Client: The target is N-alpha-acetyltransferase 40 from Gammaproteobacteria: MSFIPSNDFETSLNISEQLMLGYYQENDLEWKRQKRYELLATIEHFHITREGAVAGFFAYAFRERHLYLYDLQILPEYQSQGLGSSIMRHLMTVAESTPLKTIKLCVFKSNTAAYNFYMRLGFEFYEELNVVYRLIYRKA

The starting nanobody, numbered sequentially along its chain, is: QLQLVESGGGLVQAGGSMRLSCAASGSVEYGFWGWHRQAPGKQRELVAAIAYKSTAYDDSVKGRFTISRDNTKNTVYLQMNSLKVEDTAVYYCARVDVSPSNKIYWGQGTQVTVSS

Consultant: All structures and binding effects here are computed estimates, with no experimental test behind them.

Client: What happens with binder valine 96 to glycine and asparagine 102 to serine, both in CDR3?

Consultant: The mutant scores above the start and becomes the working design. Gly96 gives up marginal contact with target Thr93 and Ser97. Ser102 still hydrogen-bonds to target His90 and rests against Thr93, but no longer bonds to it. New contacts form elsewhere, including binder Val98 against target Phe46. Smaller side chains may let the loop settle differently, though neither replacement can be credited alone.

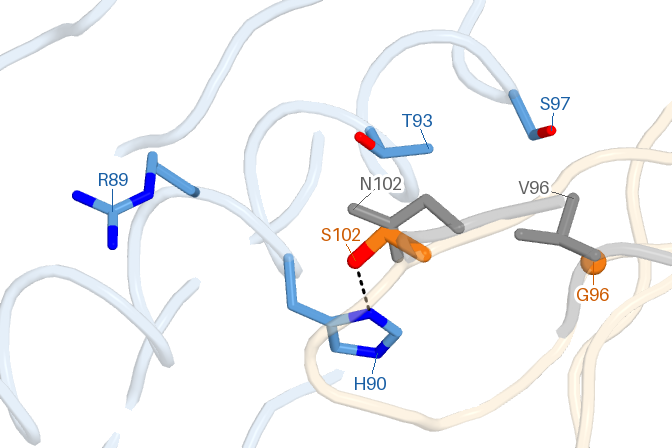
Asparagine 102 to serine and valine 96 to glycine, old side chains gray and new orange, with target His90, Thr93 and Ser97 in blue. Dashes in these pictures mark polar contacts in a single prediction; only those that persist from model to model count as bonds in the text.

Client: And serine 54 to threonine, in CDR2?

Consultant: Computed binding is about level, so serine stays. Threonine also carries a hydroxyl, and it reproduces the hydrogen bonds to target Glu44 and the Phe62 backbone.

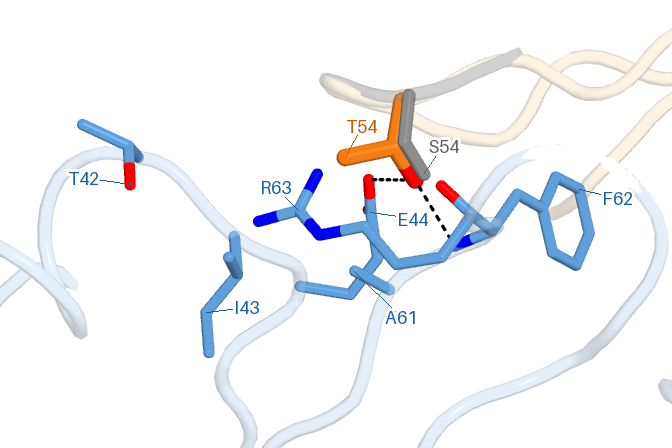
Serine 54 to threonine, beside target Glu44, Ala61 and Phe62.

Client: What about serine 54 to arginine?

Consultant: It is strongly disfavored by the calculation and is dropped. Serine fits against target Glu44, Ala61 and Phe62, where a long, charged side chain may lack room. That is an inference, since the mutant cannot be placed reliably on the target.

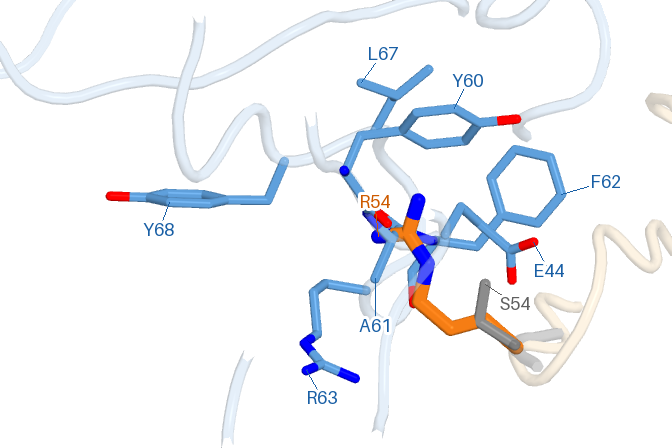
Serine 54 to arginine, overlaid on the earlier pose near target Glu44, Ala61 and Phe62.

Client: How does phenylalanine 32 to valine fare, in CDR1?

Consultant: Computed binding goes up, making this the working design. The ring lies against target Val94 and Ser97, whereas valine meets Phe62 and Val94. The binder shifts: its Ala56 reaches target Leu100, its Ala49 moves from target Ser97 to Thr98, and its Gly96 backbone hydrogen-bonds to Ser97. A compact hydrophobic group seems to seat better on this nonpolar patch.

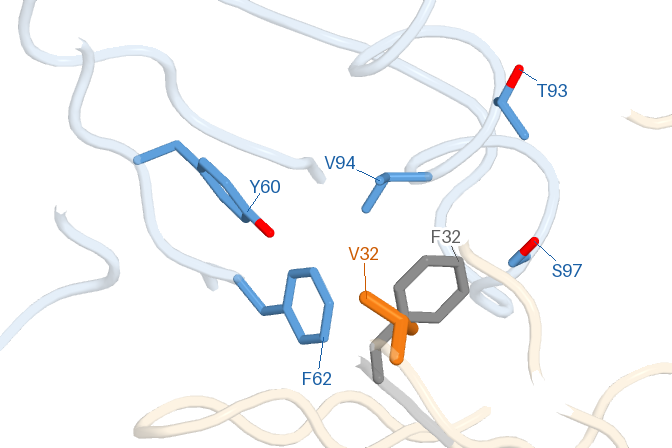
Phenylalanine 32 to valine, with target Phe62, Val94 and Ser97.

Client: Suppose we combine tyrosine 30 to histidine, lysine 53 to isoleucine and alanine 56 to valine?

Consultant: That scores far below the working design and is set aside. Beforehand, Tyr30 touches target Pro5, Lys53 hydrogen-bonds to the backbone of target Ala41, and Ala56 nestles against target Phe62 and Leu100. Isoleucine cannot donate that side-chain bond, and valine may crowd its neighbors, but without a dependable structure the cause stays open.

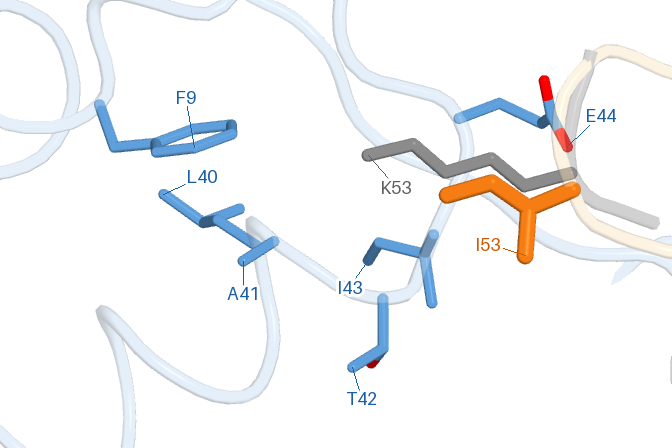
Lysine 53 to isoleucine, near target Ala41, Thr42, Ile43 and Glu44.

Client: What does serine 54 to threonine do now that Val32 is present?

Consultant: This time it is far inferior by the score, and serine remains. The hydrogen bonds to target Glu44 and Phe62 survive, so local contacts do not explain it. Elsewhere, binder Ala56 leaves target Leu100, and binder Lys62 loses its salt bridge to target Glu64. The shifted pose may accommodate the extra methyl less easily.

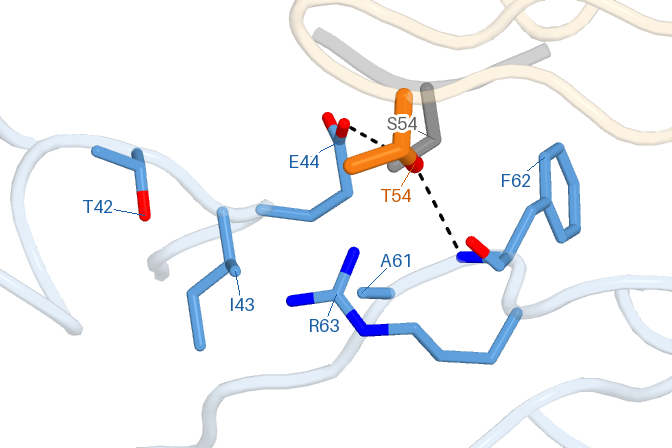
Serine 54 to threonine, among target Glu44, Ala61 and Phe62.

Client: How about valine 28 to threonine, tyrosine 30 to proline and glycine 96 to leucine?

Consultant: Computed binding rises sharply, and all three enter the working design. Leu96 exchanges glycine's backbone bond to target Ser97 for packing against the helix at Thr93 and Val94. In CDR1, position 28 still makes no lasting contact, and Pro30 gives up target Pro5, which binder Tyr52 now covers. Binder Val98 also gains target Phe3 and Phe46. Better hydrophobic burial is a plausible reason, though the replacements are not separated.

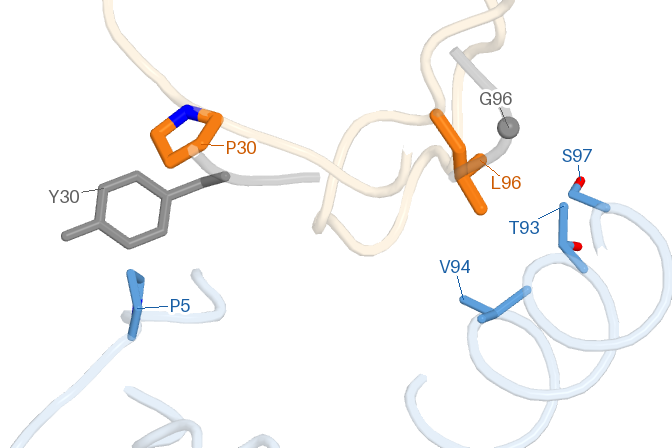
Glycine 96 to leucine and tyrosine 30 to proline, with target Pro5, Thr93, Val94 and Ser97.

Client: And isoleucine 50 to leucine with leucine 96 to phenylalanine?

Consultant: The pair is heavily disfavored by the calculation and is not kept. Either residue at CDR2 position 50 only grazes target Phe62. Phe96 retains target Thr93 and Val94 and adds His90 and Ser97, so wider contact does not ensure a better result. The rigid ring may fit poorly, or Leu50 may disturb the binder's own packing.

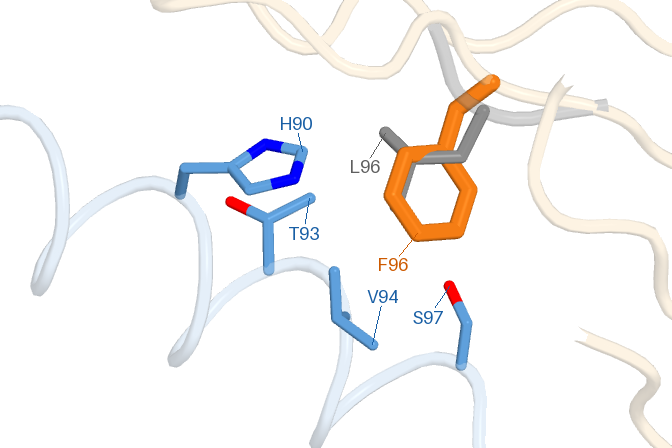
Leucine 96 to phenylalanine, by target His90, Thr93, Val94 and Ser97.

Client: What of alanine 48 to isoleucine, in the framework?

Consultant: The score hardly moves, and alanine is retained. Both residues merely brush target Pro99, so the added bulk finds no new partner.

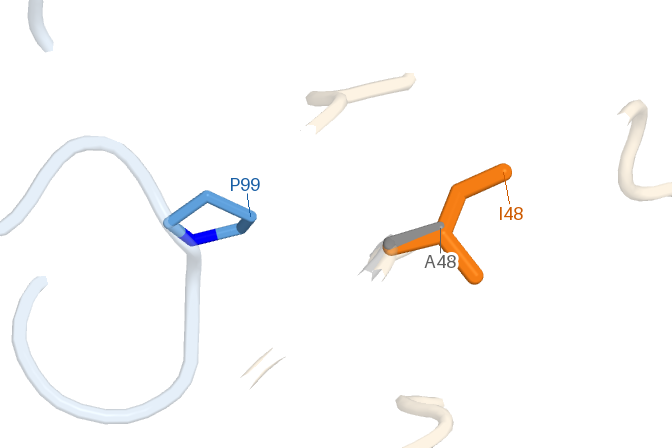
Alanine 48 to isoleucine, next to target Pro99.

Client: What comes of alanine 49 to arginine and tyrosine 52 to alanine, in CDR2?

Consultant: Computed binding goes down steeply, so neither is adopted. No trustworthy binding arrangement emerges. In the working design, Ala49 sits against target Thr98, while Tyr52 covers target Pro5 and Phe46. Arginine might force charge into a tight space, and alanine removes the aromatic surface; either could contribute.

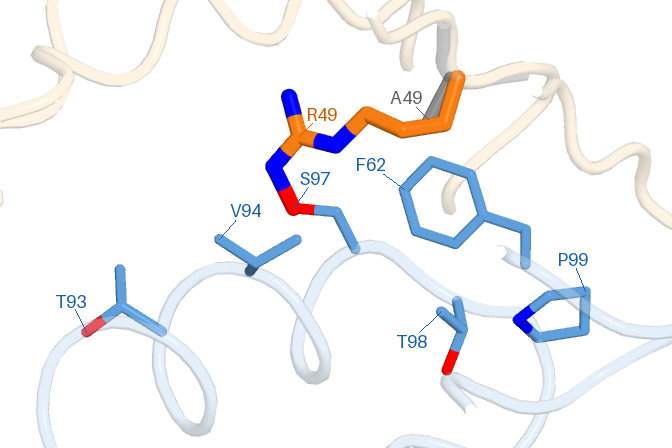
Alanine 49 to arginine, near target Phe62, Ser97 and Thr98.

Client: And serine 54 to proline, alanine 56 to glycine and leucine 96 to glycine?

Consultant: This mutant scores far below the working design and is discarded. Its placement is uncertain, so I can only reason from chemistry. Proline lacks the amide hydrogen and hydroxyl that serine offers near target Glu44. The glycines remove side chains that meet target Phe62 and Leu100 from position 56, and Thr93 and Val94 from position 96.

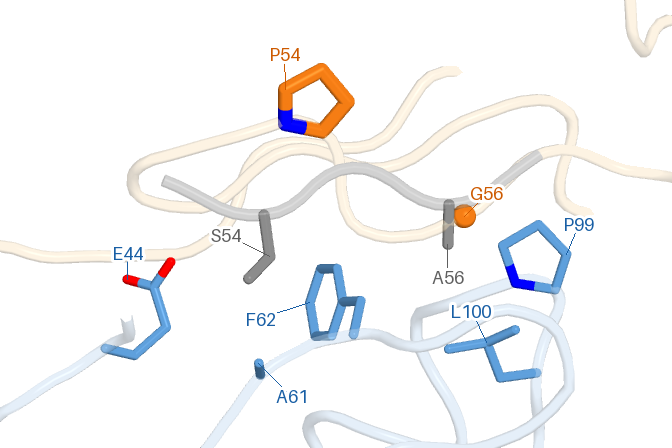
Serine 54 to proline and alanine 56 to glycine, overlaid on the earlier pose with target Glu44, Phe62 and Leu100.

Client: How do glycine 31 to alanine, tyrosine 52 to glutamate and serine 54 to threonine perform?

Consultant: They roughly tie with the working design, which stands. Position 31 stays off the target, and Thr54 matches serine's contacts. Glu52 loses the ring's packing against target Pro5 and Phe46 but keeps the backbone bond to Glu44. The ring may be dispensable, or gains such as binder Val32 meeting target Phe62 may compensate.

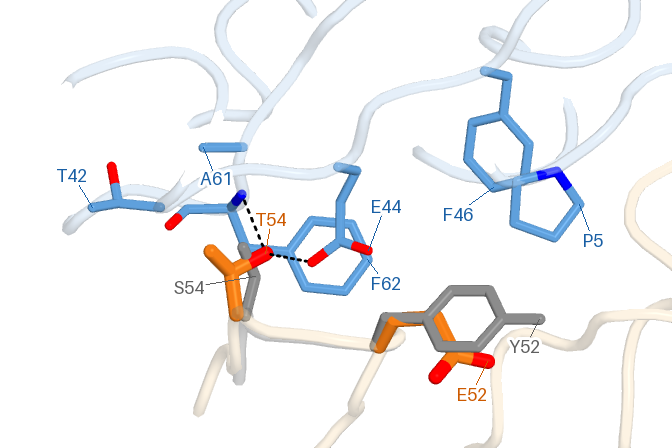
Serine 54 to threonine and tyrosine 52 to glutamate, with target Pro5, Glu44, Phe46 and Phe62.

Client: What about isoleucine 104 to leucine, in CDR3?

Consultant: The calculation has no real preference, so isoleucine stays. It only skims target Thr93 and Ser97, and leucine makes no persistent contact, suggesting little is at stake.

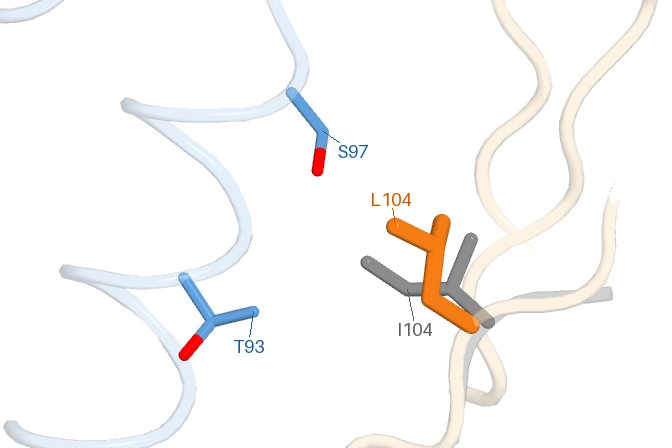
Isoleucine 104 to leucine, beside target Thr93 and Ser97.

Client: And alanine 49 to phenylalanine, serine 99 to threonine and proline 100 to leucine?

Consultant: By the score, that is much inferior, and it is left behind. Phe49 trades target Thr98 for Phe62, Val94 and Ser97, while binder Val32 loses Val94, perhaps displaced by the ring. In CDR3, Thr99 lacks serine's backbone bond to target His90, and Leu100 keeps target Met1 but loses Phe3. Crowding and an altered loop could both matter.

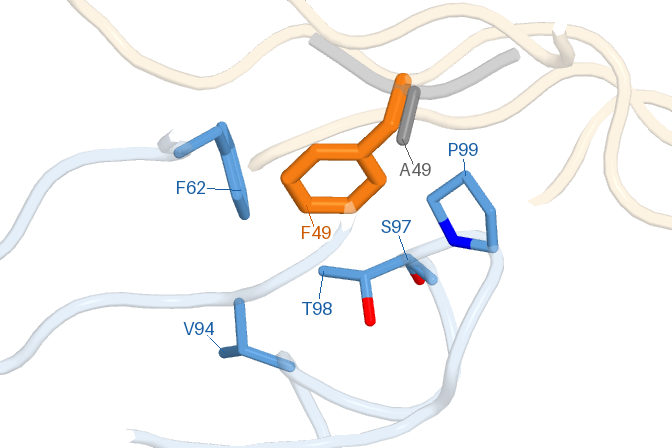
Alanine 49 to phenylalanine, among target Phe62, Val94, Ser97 and Thr98.

Client: What does serine 54 to asparagine give?

Consultant: Computed binding is essentially unchanged, and serine is kept. Asparagine loses the side-chain hydrogen bond to target Glu44 but preserves the backbone one, along with the Ala61 and Phe62 contacts. Binder Lys53 gains a bond to the backbone of target Ile43. Serine's hydroxyl thus appears replaceable.

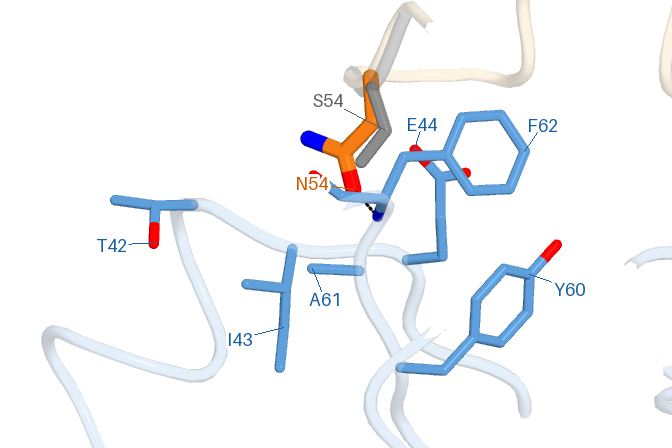
Serine 54 to asparagine, near target Glu44, Ala61 and Phe62.

Client: Which design comes out best overall?

Consultant: The one carrying Thr28, Pro30, Val32, Leu96 and Ser102, which scores far above the start and has a confidently predicted interface: QLQLVESGGGLVQAGGSMRLSCAASGSTEPGVWGWHRQAPGKQRELVAAIAYKSTAYDDSVKGRFTISRDNTKNTVYLQMNSLKVEDTAVYYCARLDVSPSSKIYWGQGTQVTVSS

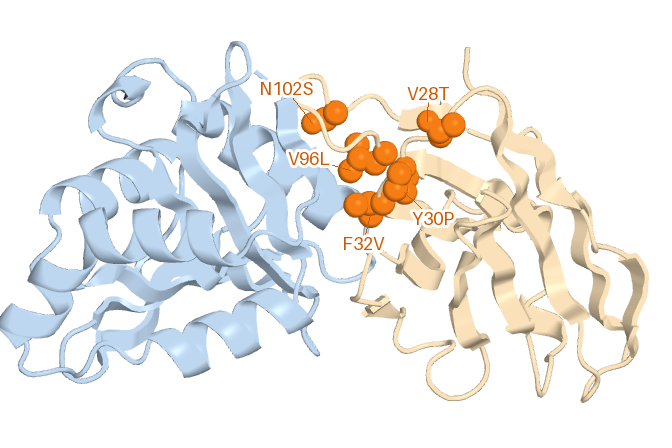
The final complex, target pale blue and binder pale orange, with side chains that differ from the start as orange spheres.

Client: So what does this target want from a binder?

Consultant: The predictions favor a CDR2 whose backbone at positions 52 to 54 hydrogen-bonds to target Glu44, with Lys53 reaching target Ala41. Position 54 suits a small polar residue: serine is dependable, asparagine is tolerated, and threonine varies with context. Binder alanines 49, 51 and 56 fit the surface around target Thr98, Phe62 and Leu100.

Along the target helix from His90 to Val94, they favor moderate aliphatic side chains, binder Val32 and Leu96, alongside hydrogen bonds from Ser102 and the Ser99 backbone. Binder Val98 and Pro100 cover target Phe3, while framework Asp59 and Lys62 pair with target Arg65 and Glu64.

They argue against arginine at binder position 54 and prefer valine to phenylalanine at 32. Bulky residues at 49, isoleucine at 53, proline at 54 and phenylalanine at 96 also look risky, although each appears only alongside other replacements.